# Shaping a nanobody against a cyanobacterial anthranilate phosphoribosyltransferase

The starting design was a 126-residue nanobody set against a largely helical surface of anthranilate phosphoribosyltransferase from Cyanophyceae, whose sequence here may be a single domain. All structures and binding effects below are a prediction model's plausible estimates, and none was measured.

Target sequence: MHTQPQMHFTSLEQIIQRIFETRCITRLDQQQFMSMVRSAGAIAPQDQALINRVFDALRHGRLKVTD

Starting design: QVQLQESGGGLVQAGGSLRLSCAASGGSLDIYIMAWFRQAPGKAREFAAGIIVVTGGTDYEDSVKGRFTISRDNAKNTMYLQMNSLKPEDTAVYYCAALVLDPDENLRDNYYKWYWGKGTQVTVSS

This is the structural model for those sequences.
Amino acid sequence: MHTQPQMHFTSLEQIIQRIFETRCITRLDQQQFMSMVRSAGAIAPQDQALINRVFDALRHGRLKVTD
Amino acid sequence: QVQLQESGGGLVQAGGSLRLSCAASGGSLDIYIMAWFRQAPGKAREFAAGIIVVTGGTDYEDSVKGRFTISRDNAKNTMYLQMNSLKPEDTAVYYCAALVLDPDENLRDNYYKWYWGKGTQVTVSS
Repeated sequence: MHTQPQMHFTSLEQIIQRIFETRCITRLDQQQFMSMVRSAGAIAPQDQALINRVFDALRHGRLKVTD
Repeated sequence: QVQLQESGGGLVQAGGSLRLSCAASGGSLDIYIMAWFRQAPGKAREFAAGIIVVTGGTDYEDSVKGRFTISRDNAKNTMYLQMNSLKPEDTAVYYCAALVLDPDENLRDNYYKWYWGKGTQVTVSS
């Protein structure tokens, strides 16, 4: 089975879906978030919306931070 | 609009340490990520370290992992970079950066913007 490691947006959507299904954000999730935002000025509008959902949930205490 | 002010750069011998500071001020400060980027002479600007403000989660570029530590002040939008075991290849201009939610929603395509400081020079002599 081949994975598609290129710039396919499915990986961010999958991570976000899992975060909200489990209501947990892990250390690995945070590293993956950081990896996506390292490219200053390259955040696509759909990725900005997904990032906002996670940060909004964190600010309102809707997600638990785990290791 | 966010203003970032770096300080703490300078000249240091290899093996030495420096502590950089970045103070964020101005506007509505809904900062999501703070980070240090660096640009060596003749090279592209590269990520060095970052911190997710609300969780405290950190990440580091491989070349600085174990030597650099990013942290934040408890009460303020002030970020620090402790740089230990410095090497000549760490010589660069270090830029503070913040990923901020822009309160002016007229820029609908880019609600999140990176804001940049002016940079502080770090020079590591051999």

Residues are numbered sequentially along each chain, not by an antibody scheme. Target residues are always labelled as such, and the rest belong to the nanobody.

In CDR1, I33 lay against target M34, V37 and F55, Y32 hydrogen-bonded to target N52, and D30 formed a salt bridge with target R59. CDR2 met target Q30, M34 and L58. Framework residues F37 and F47 flanked target R38, which paired with D59 and E61. From CDR3, Y112 reached target Q48 and N52, while W114 covered target V37 and A40.

Each variant was made from the running best and compared with it.

## Variant 1: D109K

Reversing this CDR3 charge left the ranking about the same. D109 had only grazed target Q48, and lysine found no lasting partner. The salt bridge from D59 to target R38 disappeared without evident cost. The starting design remained the running best.

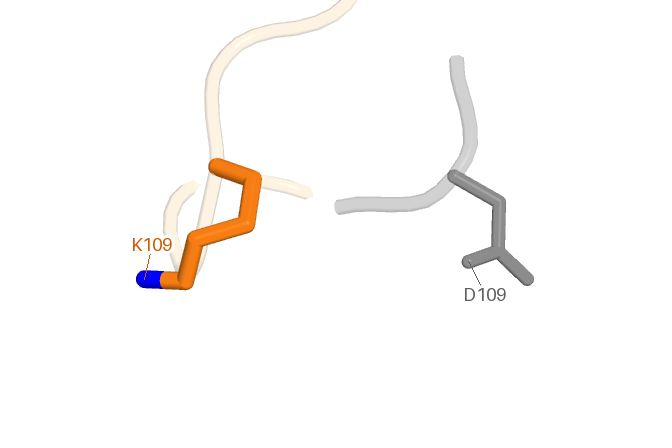
D109K with the old binder overlaid on the new pose, the old side chain gray and the new orange; target residues, blue in other close-ups, are too distant to appear. Throughout, dashed lines are the polar contacts of just the one model drawn; a bond that most other predictions lack is treated as absent in the text.

## Variant 2: T55E

T55E, in CDR2, ranked worse and was dropped. Threonine had hydrogen-bonded to target Q30 while resting against target L58 and V65. With glutamate, the model could not place the binder confidently. A longer, charged side chain probably suited this partly hydrophobic spot poorly.

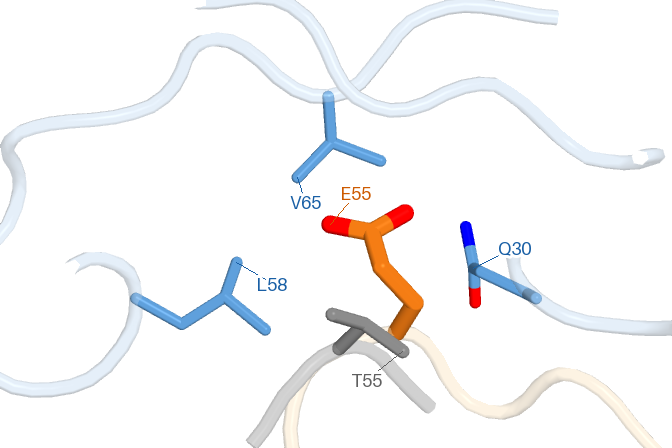
T55E with target Q30, L58 and V65.

## Variant 3: G50D and N110A

Together, G50D in CDR2 and N110A in CDR3 came out behind in the prediction and were discarded. G50 had lain just within reach of target M34, and N110 of target Q48. No reliable pose emerged. A carboxylate beside methionine could be costly, but the two changes cannot be judged separately.

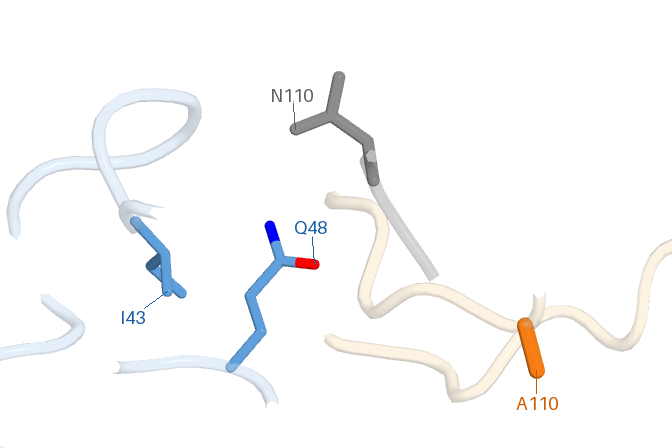
N110A overlaid on the earlier design's pose, with target I43 and Q48.

## Variant 4: G50L and D109T

This pair was also predicted to impair binding and was not kept. The light contacts of G50 with target M34 and D109 with target Q48 gave way to an uncertain pose. Since both a charged and a hydrophobic replacement had now fared poorly, position 50 may have lacked room, although neither was tested alone.

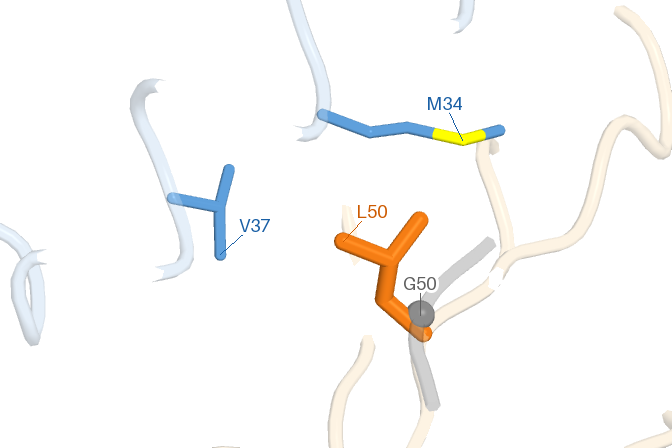
G50L with target M34 and V37.

## Variant 5: D30E

Lengthening this CDR1 acid made no appreciable difference to the prediction. Aspartate's salt bridge to target R59 became a glancing contact with glutamate, suggesting that the bridge was not essential. D30 stayed.

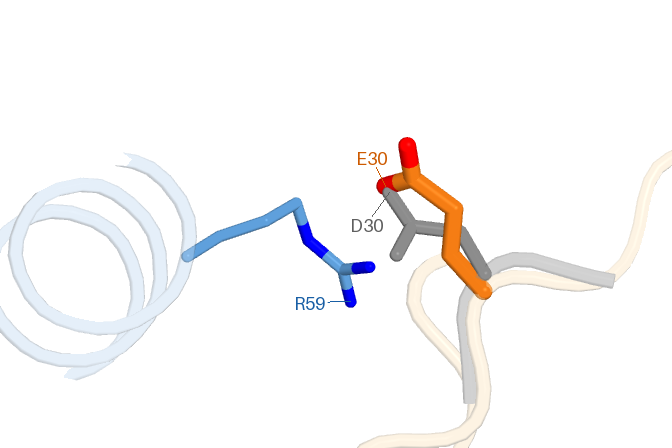
D30E with target R59.

## Variant 6: G57S

G57S, in CDR2, ranked level with the running best and was not adopted. Glycine had skimmed target Q30 and M34. Serine settled against target Q30, but apparently added too little surface to matter.

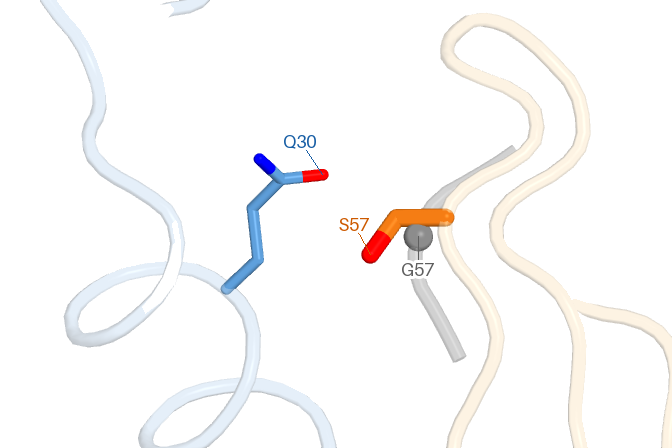
G57S with target Q30.

## Variant 7: W114L

W114L, in CDR3, ranked better and became the running best. Tryptophan had covered target V37 and A40. Leucine kept the contact with target A40, while framework F37 now reached target V37. The smaller hydrophobic side chain may have let its neighbour fit more closely against the helix.

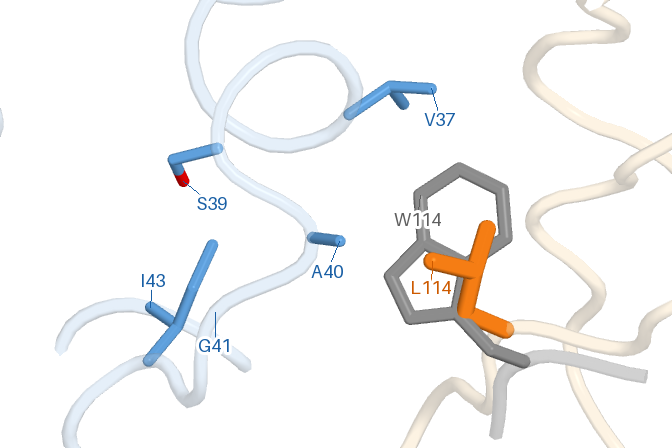
W114L with target V37, S39, A40, G41 and I43.

## Variant 8: I31L and I51V

These conservative changes in CDR1 and CDR2 left predicted binding essentially unchanged, and neither was retained. Position 31 had no persistent target contact in either form, and position 51 stayed at the fringe of target M34. Elsewhere, Y32 lost its hydrogen bond to target N52, and Y111 left target Q48.

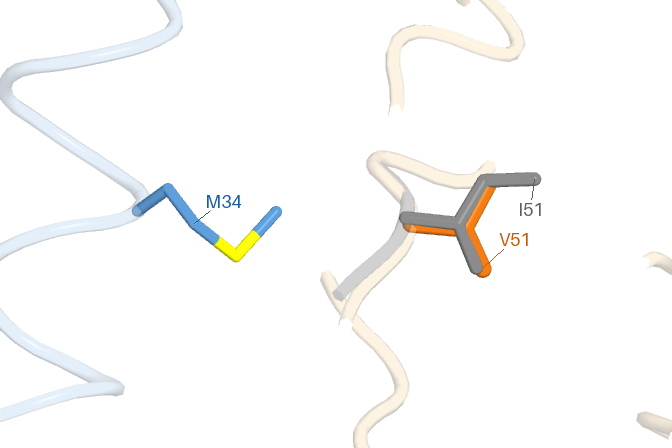
I51V with target M34.

## Variant 9: T55R

With T55R, the nanobody was far less likely to bind, by the model, so threonine stayed. Its hydrogen bond to target Q30 and packing against target L58 and V65 gave way to no dependable pose. Long side chains of both charges had now ranked lower here, pointing to a need for something compact and neutral.

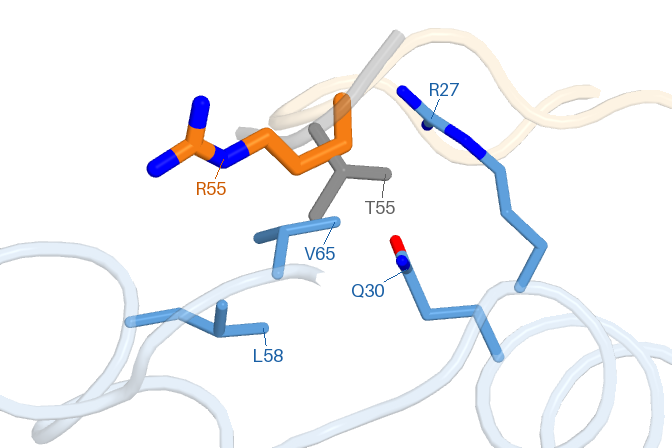
T55R with target R27, Q30, L58 and V65.

## Variant 10: Y112N

Y112N, in CDR3, came out ahead in the prediction and was carried forward. In the running best, tyrosine had leaned on target Q48. Asparagine lay against target I43 instead, and L99 also reached that residue, while Y111 lost contact with target N52. Removing the ring plausibly let CDR3 approach the target's loop.

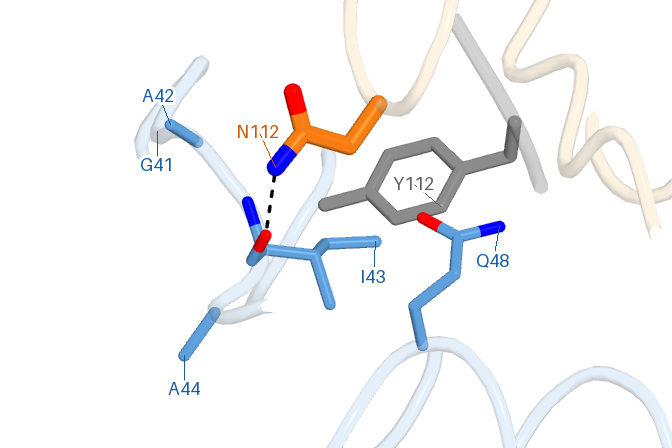
Y112N with target G41, A42, I43, A44 and Q48.

## Variant 11: G57I

G57I ranked far worse and was rejected. Isoleucine pressed against target R27 and Q30, where glycine had only brushed target Q30 and M34. The added contact does not explain the decline, although branching next to the backbone may have strained the loop.

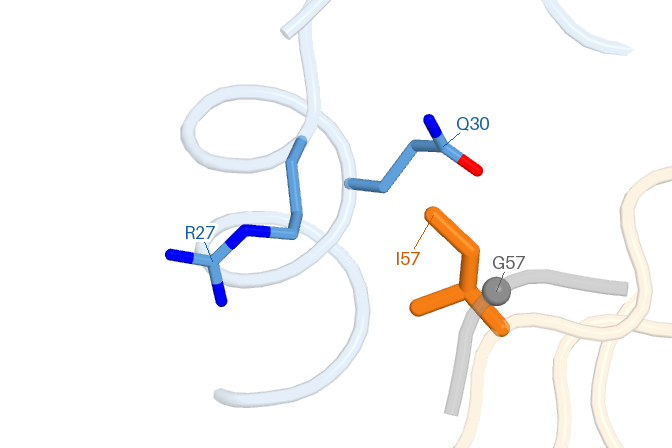
G57I with target R27 and Q30.

## Variant 12: Y32K

The prediction hardly moved with Y32K in CDR1, and tyrosine was retained. The ring had rested on target N52 and F55. Lysine kept only the latter contact and brought a positive charge near target R59. Its hydrocarbon stem may have partly replaced the ring.

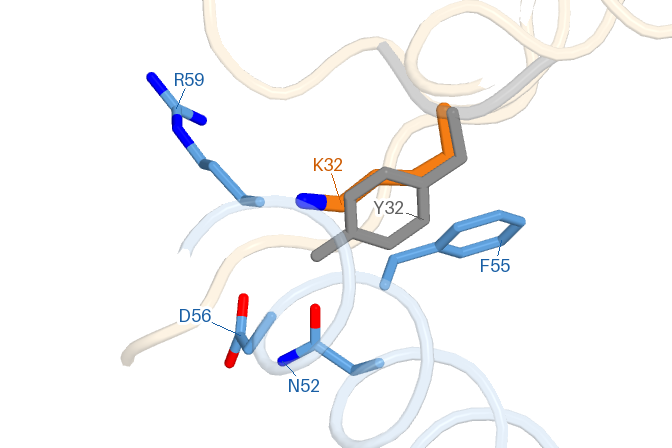
Y32K with target N52, F55, D56 and R59.

## Variant 13: G57F

G57F was predicted to improve binding and joined the running best. In place of glycine's marginal contacts, the ring spread across target R27, Q30, Q31 and M34. W116 regained contact with target A40, while I52 left target M34. Given the results with serine and isoleucine, shape probably mattered more than hydrophobicity alone: a flat ring, branching farther from the backbone, could lie along the helix.

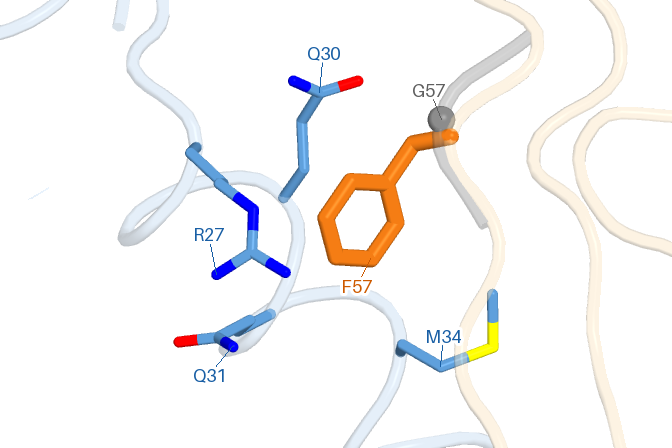
G57F with target R27, Q30, Q31 and M34.

## Variant 14: F57R

Replacing the new phenylalanine with arginine was expected to hurt binding, so F57 stayed. Arginine still met target R27 and Q30 but gave up target Q31 and M34, and its charge sat close to that of target R27. Reduced coverage and repulsion probably outweighed a new contact between N112 and target Q48.

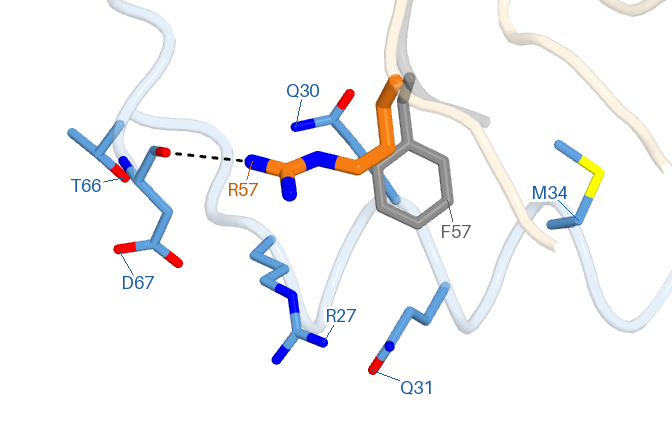
F57R with target R27, Q30, Q31, M34, T66 and D67.

## Variant 15: I33D

I33D, in CDR1, fell far behind in the prediction and was discarded. Isoleucine had nestled among target F33, M34, V37 and F55. Aspartate touched only target V37, and F37 lost its packing against target R38. Placing a charge on this hydrophobic patch likely cost both hydration and close packing.

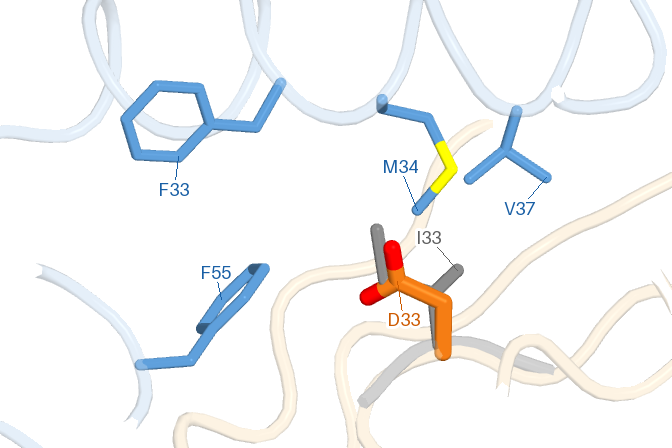
I33D with target F33, M34, V37 and F55.

## Variant 16: L101Y and D109K

These CDR3 changes together ranked better, and both were kept. Tyrosine lay against target N52, as leucine had, and Y32 recovered its hydrogen bond to that residue. Lysine lost aspartate's faint contact with target Q48. D109K alone had been neutral, which hints at a role for the tyrosine, but that test used an earlier design and L101Y was never isolated.

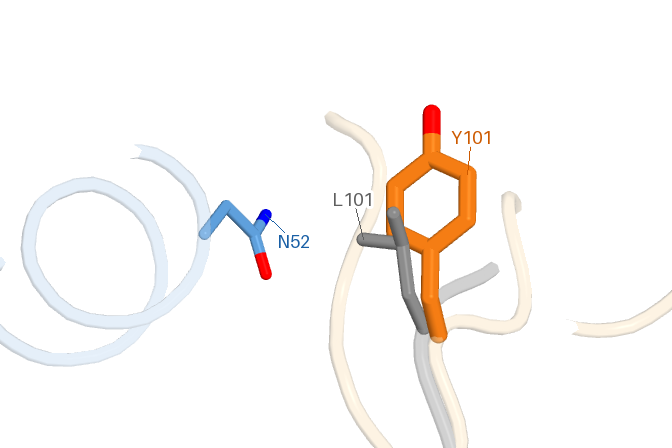
L101Y with target N52.

## Variant 17: E105P

E105P, in CDR3, ranked about the same and was set aside. Neither residue made sustained contact with the target, and the loop seemed to tolerate proline's restricted backbone.

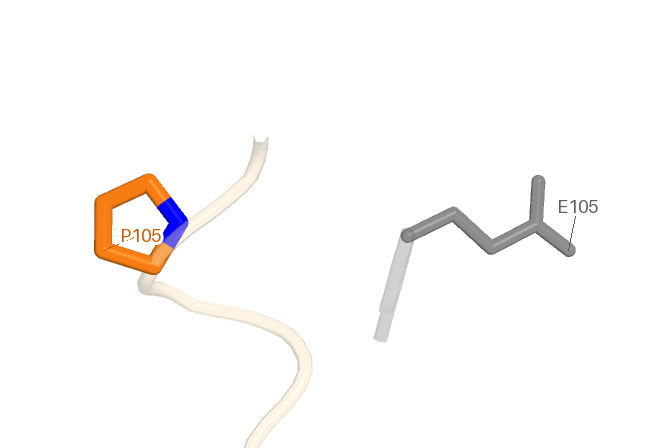
E105P with the old binder overlaid on the new pose and no target residue near enough to draw.

## Variant 18: Y111V

Y111V, also in CDR3, was neutral in the prediction, leaving the running best unchanged. Tyrosine had rested on target P45, whereas valine merely grazed target Q48. F37 also lost contact with target R38, and W116 with target A40. The contacts do not explain why these losses cost so little.

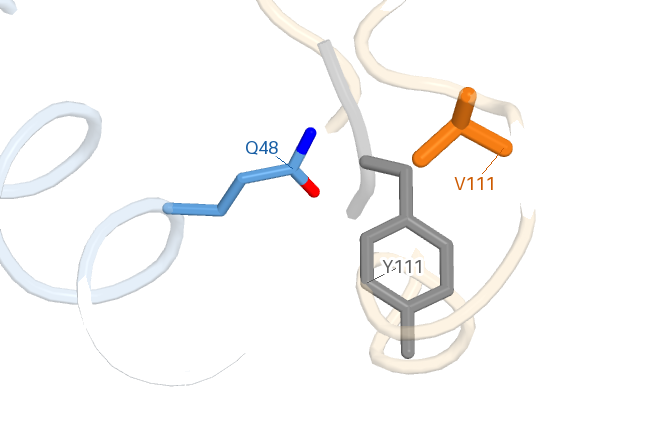
Y111V with the old binder overlaid on the new pose, beside target Q48.

## The resulting design

The overall best was variant 16, carrying G57F, L101Y, D109K, Y112N and W114L. It ranked far better than the start, with a confidently predicted interface in which N112 now hydrogen-bonded to target Q48 and N52.

Final design: QVQLQESGGGLVQAGGSLRLSCAASGGSLDIYIMAWFRQAPGKAREFAAGIIVVTGFTDYEDSVKGRFTISRDNAKNTMYLQMNSLKPEDTAVYYCAALVYDPDENLRKNYNKLYWGKGTQVTVSS

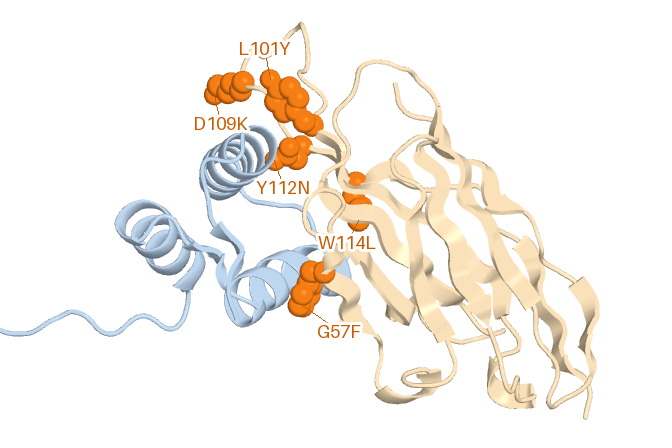
The final complex, with the target pale blue, the binder pale orange and side chains that differ from the start as orange spheres.

## What this target wants from a binder

The predictions favored hydrophobic cover for target F33, M34, V37 and F55, centred on I33 and supported by F37, F47 and L99. Along the neighbouring helix surface, they favored a flat aromatic ring at 57 and a compact, neutral hydrogen-bonding residue at 55. Near target A40, I43 and Q48, leucine at 114 and asparagine at 112 ranked above larger aromatics. Y32 and Y101 bordered target N52, while D30 and D59 paired with target R59 and R38, though either salt bridge could lapse with little predicted cost.

The predictions disfavored aspartate at 33, long charged side chains at 55, isoleucine or arginine at 57 and, less certainly, replacing G50. Changes at the edge of the interface, such as those at 31, 105 and 111, offered no predicted gain.